# What Does This Patch of a Death-on-Curing Protein Ask of a Nanobody?

One arginine stands out on this surface: a long, positively charged side chain on a helix, with greasy residues close by. What should a binder place against it, and what belongs around it? The target is a Death-on-curing family protein from Alphaproteobacteria, and the binder is a nanobody. Structures and binding effects alike are computed by a model; nothing here is measured.

Target sequence: MTEPFWVSQAGVLRIHDLGLEIGGGAAGLRDAGLLASALARPVNLWAYGETDLFVLAAAYAEGIAGNHPFVDGNKRTGFMTADVFLARHGWLLSPVTDETHADMMVALARGQIDRGQAAAHFRDHAAPVP

Starting nanobody: QVKLQESGGGLVQPGESLTLSCAVSVRLSKPYEVGWYRQAPGKQREMVASIDTDGNTYYLDSVKGRFTVSRDNTKNTVKLQMNSLKPEDTAIYYCNALRFKGFSVKYYWGQGTQVTVSS

In silico complex, binder last:
Amino acid sequence: MTEPFWVSQAGVLRIHDLGLEIGGGAAGLRDAGLLASALARPVNLWAYGETDLFVLAAAYAEGIAGNHPFVDGNKRTGFMTADVFLARHGWLLSPVTDETHADMMVALARGQIDRGQAAAHFRDHAAPVP
Amino acid sequence: QVKLQESGGGLVQPGESLTLSCAVSVRLSKPYEVGWYRQAPGKQREMVASIDTDGNTYYLDSVKGRFTVSRDNTKNTVKLQMNSLKPEDTAIYYCNALRFKGFSVKYYWGQGTQVTVSS
């Protein structure tokens, strides 16, 4: 299996900045260690045999939203990071035209759904790059 | 919203080099990343190389060590240096920009430039 194109810490910090420009909120990284731990999750899953890109994308979303490394925008940053990861691997999520993606991220952050359910959500809303 | 124009494709022999260039209509700080995809006949487009705003680069395994992506922020251009070309590298090469529209990823594509490596 070809190693995935990972989203780096620098890349996630840029995504966070873009999310603040779009949706507002306070700047700041509360805990760099919590961010590093979140970003290690998909890499570790792959290293131990996980090959499902949607599970890996969900691990980004789960780790960032759940570890809460930023002052604001943790859920949107988690979602946007998963979106970039999938896009790099040929999968485009449907546009955010309603609260469907946001509702999933809230449920994930609250522990109401697990990583596998988030992966199913991403899979259900993805289409191949044309 | 982002226009991309490739140049530099052509016909070469195995082992030769080509440099692809891409003019981008916005400052290179605006897209989340820019880079190159390729598409061989009957196959899906695949990412070949990309470079983000911090200068981190990403490469398809089969081109590592042979291809180099770079950018010139002053000229708003992205380049792909392709060395040690093989027949397997034959494809249409597309310049690509990844940008967020709202919270969603959107891809922008050039028209493509043909690279042919004779067998």

Numbering runs straight along each chain, not by an antibody scheme. The arginine is the target's R88, and the binder's E33, in CDR1, forms a salt bridge with it. Nearby, Y32 reaches G11, R14, I15 and V84. From CDR3, F100 and F103 cover the target's helices, while V105 and Y107 sit near D83 and A87. Each candidate below is compared with the template, the best design so far.

## S29->T / F100->W / F103->L / S104->N

Can the CDR3 aromatics be reshaped? In the starting template, F100 packs against the target's I15, L18, M80 and V84, and F103 against I22, R76 and M80. S29 lies near R14 and S104 near D83, both only lightly. All four are replaced together.

Result: the candidate is predicted to bind far worse, and the template stays. The model settles on no trustworthy pose, so there are no contacts to explain the drop, and no single replacement can be blamed.

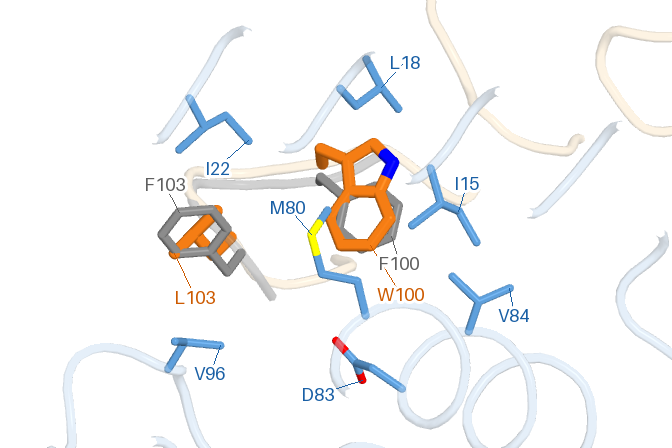
F103->L and F100->W, with old side chains gray, new ones orange and the target's I15, L18, I22, M80, D83, V84 and V96 in blue. Throughout, dashed lines are the polar contacts of just the one model drawn; the text goes by what most predictions agree on, which may be fewer bonds.

## S104->L / Y107->S

What if grease and polarity trade places along CDR3? S104 makes only slight contact with D83. Y107 hydrogen-bonds to the backbone of A87 and packs against A87, L92 and V129. The first becomes leucine, the second serine.

Result: this candidate outperforms the template in silico and replaces it, so L104 and S107 carry forward. L104 now rests on F79 and P95, while S107 keeps only L92. A likely reason is that a nonpolar side chain suits that nonpolar pair, though the two replacements are not separated.

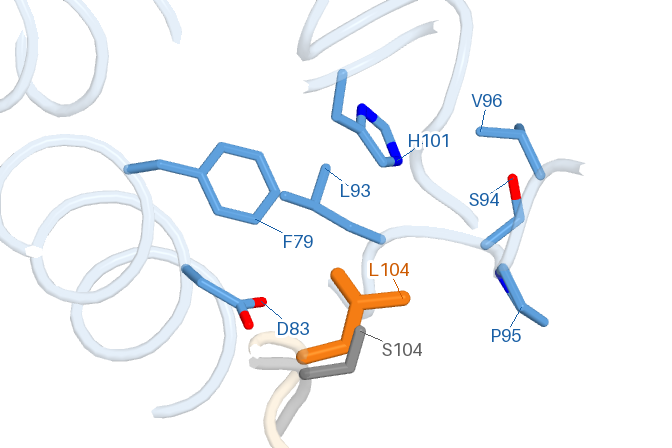
S104->L beside the target's F79, D83, L93, S94, P95, V96 and H101.

## F103->G

How much does the F103 ring matter? It packs against the target's I22, R76 and M80, and glycine removes the side chain altogether.

Result: the replacement is expected to hurt, and the template is kept. G103 only grazes I22, F79, M80 and D83. The loss of nonpolar surface probably accounts for the decline.

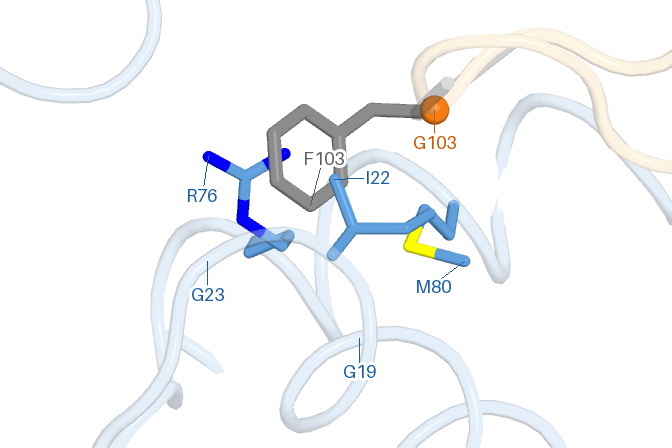
F103->G beside the target's G19, I22, G23, R76 and M80.

## D54->T / F103->G

Does the same glycine fare differently with a partner in CDR2? D54 packs against the target's R14, and F103 holds the contacts just described. Threonine and glycine replace them.

Result: the candidate scores level with the template, which stays. T54 moves to A10, N56 gains a hydrogen bond to S8, and Y58 packs on R88, while T53 loses its hydrogen bond to R14. Since glycine alone scores lower, T54 appears to offset the cost, perhaps because its small side chain suits A10.

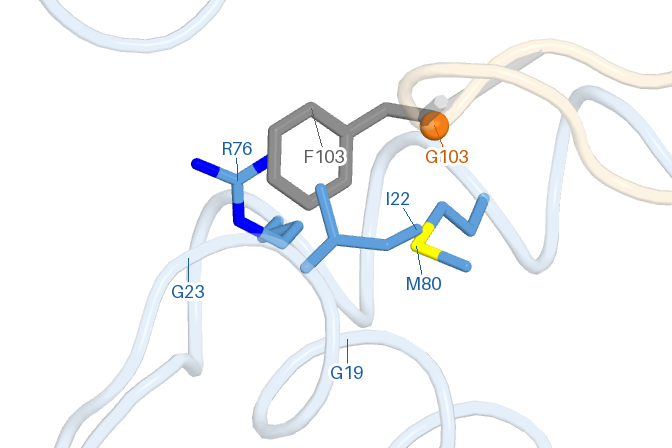
F103->G, again with the target's G19, I22, G23, R76 and M80.

## F100->L / F103->G

Can F100 give up its ring while F103 gives up its side chain? In the template, F100 packs against L18, M80 and V84, and F103 against I22, R76 and M80.

Result: the candidate scores far below the template, which is retained. L100 still touches I15, L18 and M80 but loses V84, and G103 makes only glancing contacts. Glycine alone costs less, so L100 probably adds harm; one inference is that its smaller, non-aromatic side chain fills this greasy site less well.

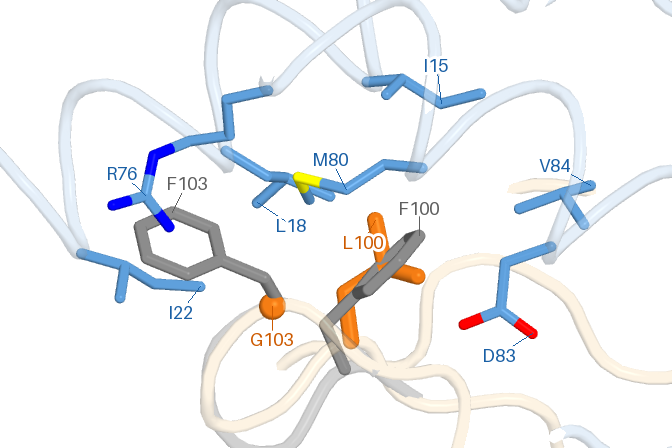
F100->L and F103->G near the target's I15, L18, I22, R76, M80, D83 and V84.

## L98->M

Would a longer, more flexible nonpolar side chain help at the base of CDR3? L98 packs against the target's A87, and methionine takes its place.

Result: no real change is predicted, and the template stands. M98 keeps A87 and adds R88, while V105 gains V84 and A87. Those extra contacts bring no visible benefit, and nothing in them explains why.

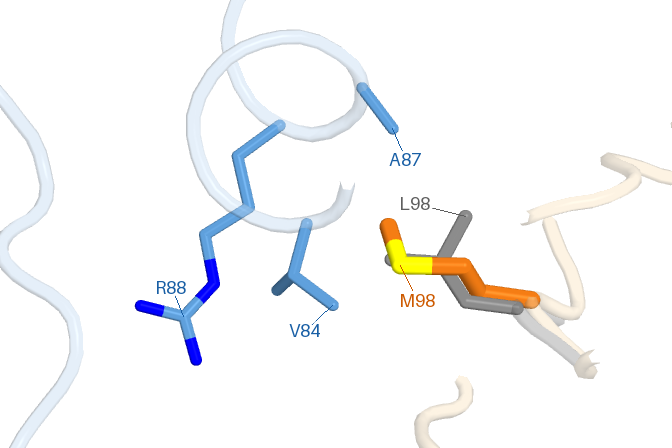
L98->M beside the target's V84, A87 and R88.

## V34->A / D54->T / F103->G / S107->F

What happens when T54 and G103 return with two more replacements? V34, in CDR1, has no steady contact with the target. D54 packs on R14, F103 on I22, R76 and M80, and S107 on L92 alone.

Result: the candidate is predicted to bind better and becomes the template, carrying A34, T54, G103 and F107 forward. F107 covers A87, L92 and V129, T54 meets A10, and N56 bonds to S8. The larger nonpolar surface at 107 is a plausible contributor, but A34 arrives with it, so the credit stays shared.

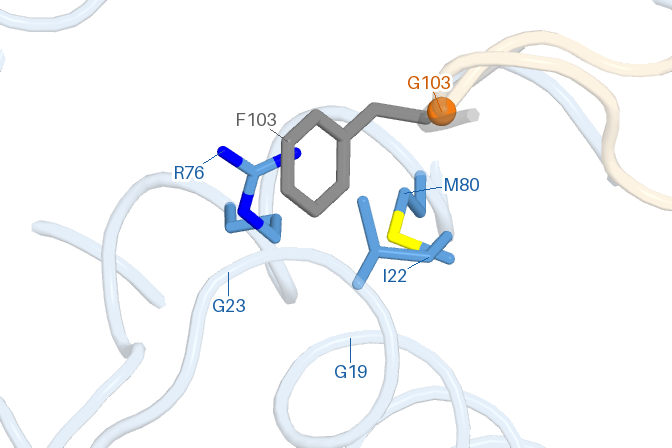
F103->G with the target's G19, I22, G23, R76 and M80.

## E33->F / T54->S

Can the charge facing R88 be exchanged for a ring? E33 forms the salt bridge with that arginine, and T54 packs against A10. Phenylalanine and serine replace them.

Result: the candidate falls far below the template in silico, and the template holds. The whole pose changes: F33 packs on L18, and S54 only brushes E21. Losing the negative charge opposite R88 is a likely cause, though S54 changes at the same time.

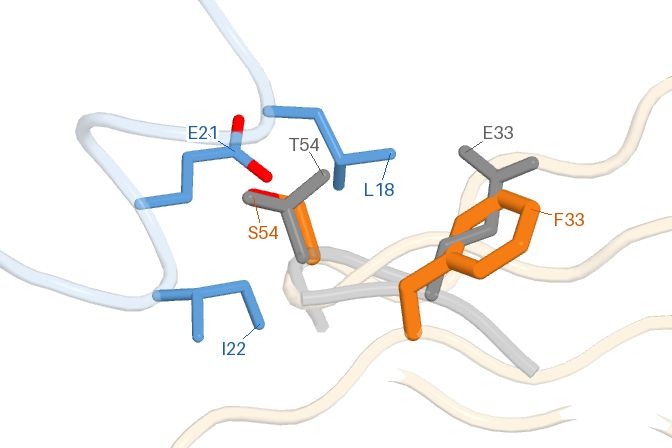
T54->S and E33->F near the target's L18, E21 and I22, with the old binder laid onto the new pose.

## T54->I / N56->M / Y59->K / F107->I

Does more grease in CDR2 pay? T54 packs on A10, N56 hydrogen-bonds to S8, Y59 lightly meets F5, and F107 covers A87, L92 and V129. All four change.

Result: this candidate underperforms the template, which remains. I54 keeps A10, but M56 gives up the bond to S8, K59 still only skims F5, and I107 loses A87. Swapping a polar side chain for a nonpolar one beside S8 may contribute; the share of each replacement is unknown.

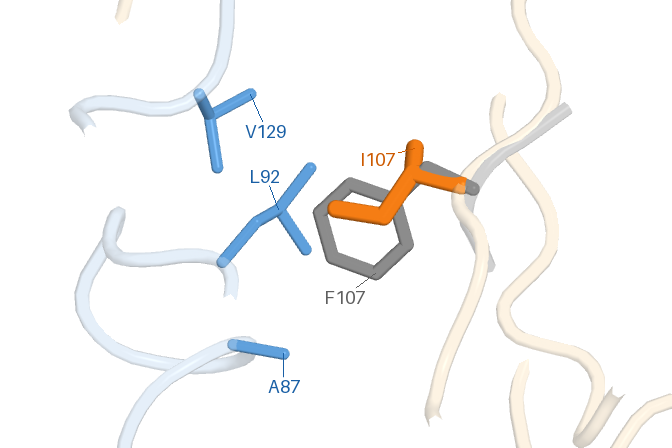
F107->I beside the target's A87, L92 and V129.

## F107->M

Does position 107 need an aromatic ring? F107 packs against the target's A87, L92 and V129, and methionine now replaces it alone.

Result: the replacement is expected to help, and M107 joins the template. It keeps A87 and L92 but not V129, while W109 gains P130. This time the credit is isolated: a flexible, nonpolar side chain seems to suit the spot better than the ring.

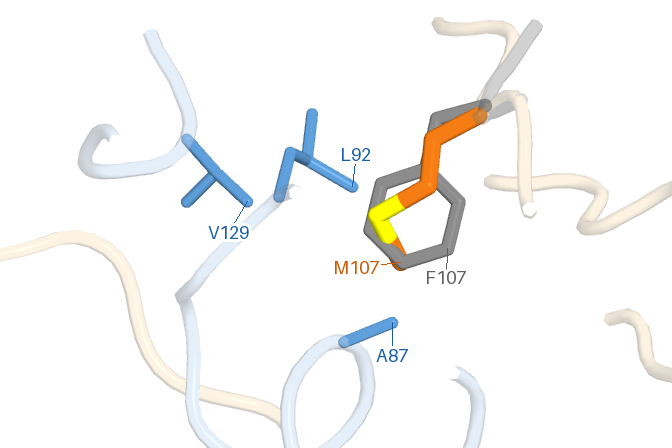
F107->M beside the target's A87, L92 and V129.

## T54->I / G103->Y / L104->V / M107->S

Should the empty place at 103 be filled again? G103 makes only slight contacts, T54 packs on A10, L104 on F79 and P95, and M107 on A87 and L92. Each is replaced.

Result: the candidate is predicted to bind far worse, so the template is unchanged. Y103 does reach I22, R76, F79 and M80, and V104 adds L93. Yet S107 keeps only L92, and Y58 loses its hydrogen bond to R88. The small, polar serine may be part of the problem, but the four effects cannot be untangled.

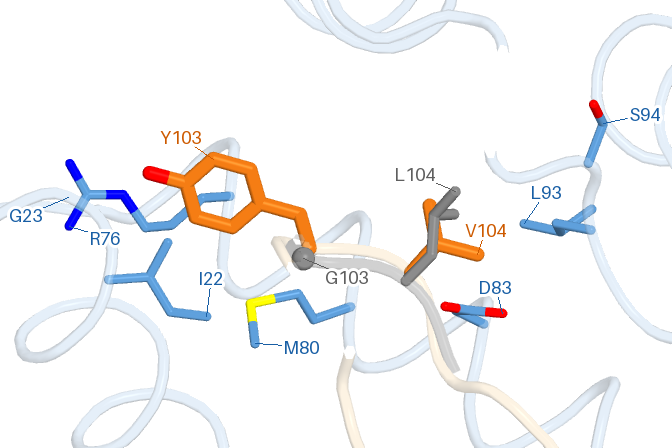
L104->V and G103->Y near the target's I22, G23, R76, M80, D83, L93 and S94.

## Y32->L / T53->V / Y58->H / L104->V

Can two tyrosines be spared? Y32 hydrogen-bonds to the backbone of G11 and packs on G11, R14, I15 and V84. Y58 packs on R88 and hydrogen-bonds to it. T53 lightly touches R14, and L104 sits on F79 and P95.

Result: the candidate scores below the template and is set aside. L32 packs only on L18, H58 moves to F5, V53 packs on R14, and V104 spreads over F79, L93, S94 and P95. Losing polar contacts to G11 and R88 probably outweighs the added grease.

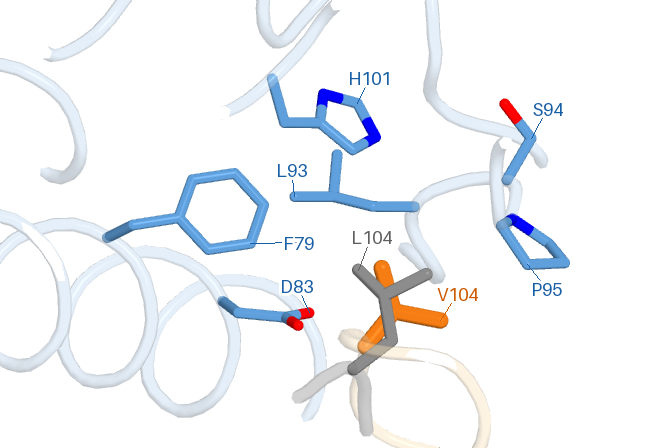
L104->V beside the target's F79, D83, L93, S94, P95 and H101.

## Y58->T / F100->I / V105->R / M107->I

Would a positive charge help beside the target's D83? V105 makes a backbone hydrogen bond to D83 and packs on D83, V84 and A87. Y58 holds R88, F100 covers I15, L18, M80 and V84, and M107 meets A87 and L92.

Result: a large loss is predicted, and the template stays. R105 does form a salt bridge with D83, and T58 keeps a hydrogen bond to R88. But I100 retains only L18, and I107 only L92. The new charge pair evidently does not make up for the whole set, perhaps because so much nonpolar contact is gone.

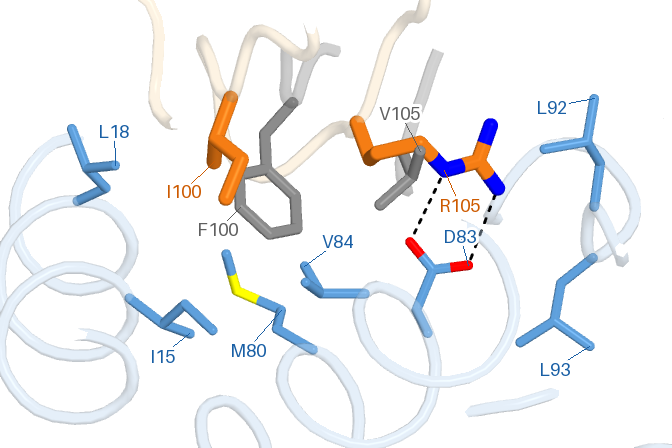
V105->R and F100->I near the target's I15, L18, M80, D83, V84, L92 and L93.

## E33->Y / T54->W / Y59->F / V105->R

Do larger rings in the first two loops change the answer for R105? E33 pairs with R88, T54 packs on A10, Y59 skims F5, and V105 holds D83, V84 and A87.

Result: the candidate scores far below the template, which is kept. No dependable pose emerges, so the contacts cannot say which replacement does the damage.

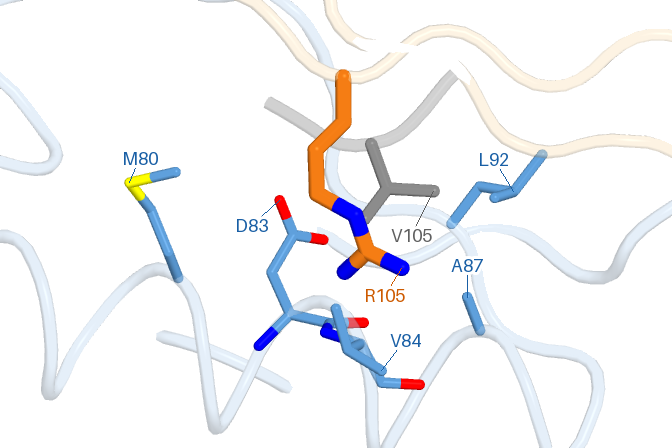
V105->R near the target's M80, D83, V84, A87 and L92, with the variant laid onto the earlier design's pose.

## Y58->W / L104->F

Are bigger rings welcome at 58 and 104? Y58 packs on R88 and hydrogen-bonds to it, and L104 rests on F79 and P95.

Result: the pair is expected to hurt, and the template survives. F104 keeps its contacts and adds H101. W58, however, leaves R88 for T2 and F5, with a hydrogen bond to the backbone of E3. The lost polar contact with R88 is the likelier weakness, though the pair is not separated.

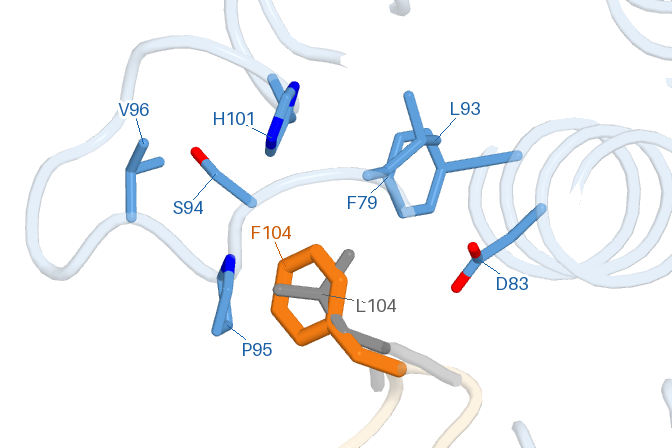
L104->F beside the target's F79, D83, L93, S94, P95, V96 and H101.

## E33->Y / Y58->F

What if both partners of R88 change but stay close to it? E33 supplies the salt bridge, and Y58 a hydrogen bond and packing.

Result: the candidate is predicted to bind far worse, leaving the template in place. Y33 and F58 both still pack on R88, and S50 even gains a hydrogen bond to it. What disappears is the negative charge at 33 and the hydroxyl at 58, so contact without matching polarity is probably not enough.

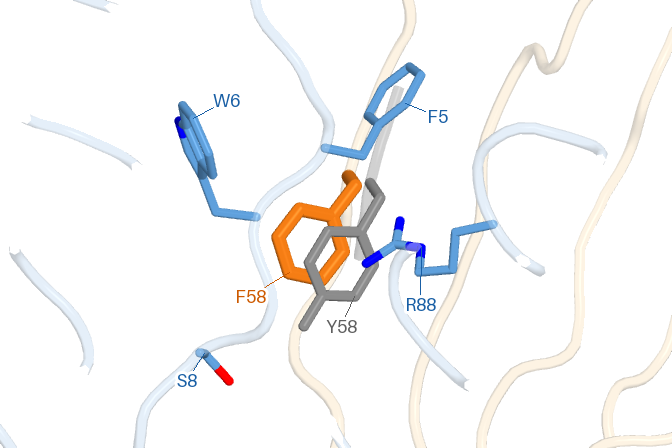
Y58->F beside the target's F5, W6, S8 and R88.

## Y59->M

Does the residue next door matter as much? Y59 only grazes the target's F5, and methionine replaces it.

Result: the candidate scores about even with the template, which is retained. M59 touches F5 just as lightly. Several neighboring contacts drop out, including the N56 bond to S8, and the level score is not explained by them.

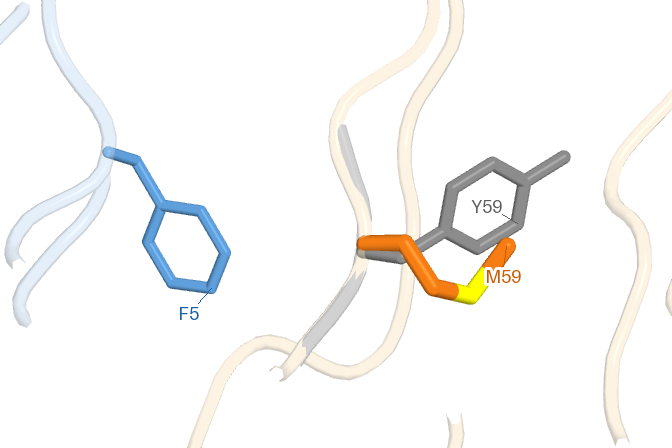
Y59->M beside the target's F5.

## Y32->L

Finally for CDR1, what does Y32 contribute by itself? It hydrogen-bonds to the backbone of G11 and packs on G11, R14, I15 and V84. Leucine keeps the grease but not the hydroxyl.

Result: this lone replacement scores far below the template, which stands. L32 holds I15 and V84 but loses G11 and R14. The missing hydroxyl and ring are the likely reason.

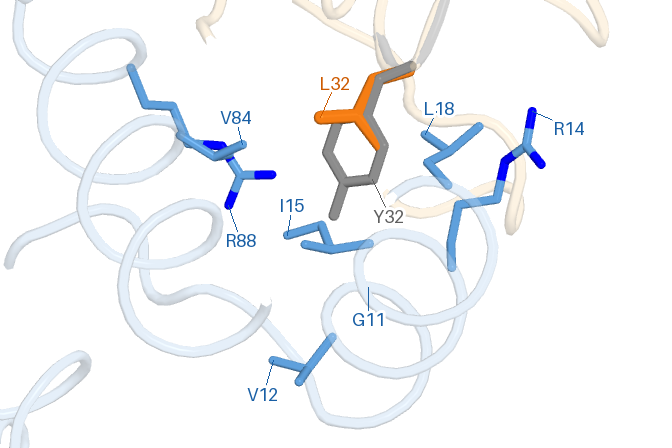
Y32->L near the target's G11, V12, R14, I15, L18, V84 and R88.

## The Design That Remains

The best design is the template carrying V34->A, D54->T, F103->G, S104->L and Y107->M. It is predicted to bind far better than the starting nanobody.

Final nanobody: QVKLQESGGGLVQPGESLTLSCAVSVRLSKPYEAGWYRQAPGKQREMVASIDTTGNTYYLDSVKGRFTVSRDNTKNTVKLQMNSLKPEDTAIYYCNALRFKGGLVKMYWGQGTQVTVSS

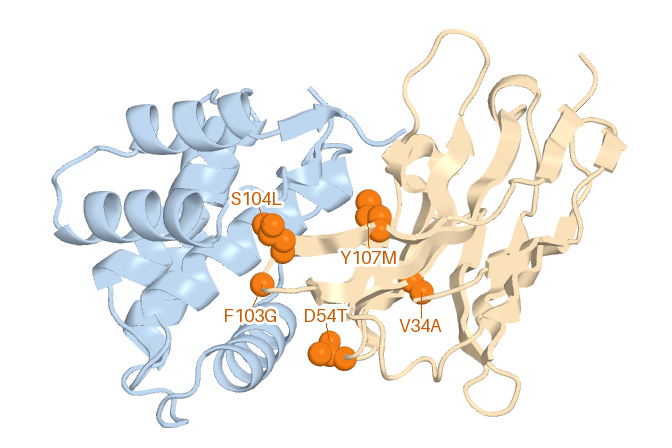
The whole final complex, with the target pale blue, the binder pale orange and side chains that differ from the start shown as orange spheres.

## What This Target Wants from a Binder

The predictions favor polar precision around R88. A negative charge at 33 and a tyrosine at 58 look valuable: every candidate that replaces either one scores lower, though always alongside other changes. Y32 is the clearest case, because leucine alone costs a great deal.

Over the helices, the predictions favor phenylalanine at 100; tryptophan, leucine and isoleucine all appear in candidates that score far lower, never alone. Leucine at 104 suits F79 and P95, and valine or phenylalanine there has only come with losses. At 107, methionine beats phenylalanine directly, while isoleucine appears only in losing sets and serine has a mixed record. V105 is best left nonpolar, since arginine features in two large losses, both shared.

Small threonine at 54 seems to suit A10. Glycine at 103 is tolerated in good company, not proven ideal. Positions 59 and 98 accept methionine with little change. The thing to avoid is trading a matched polar contact for mere bulk.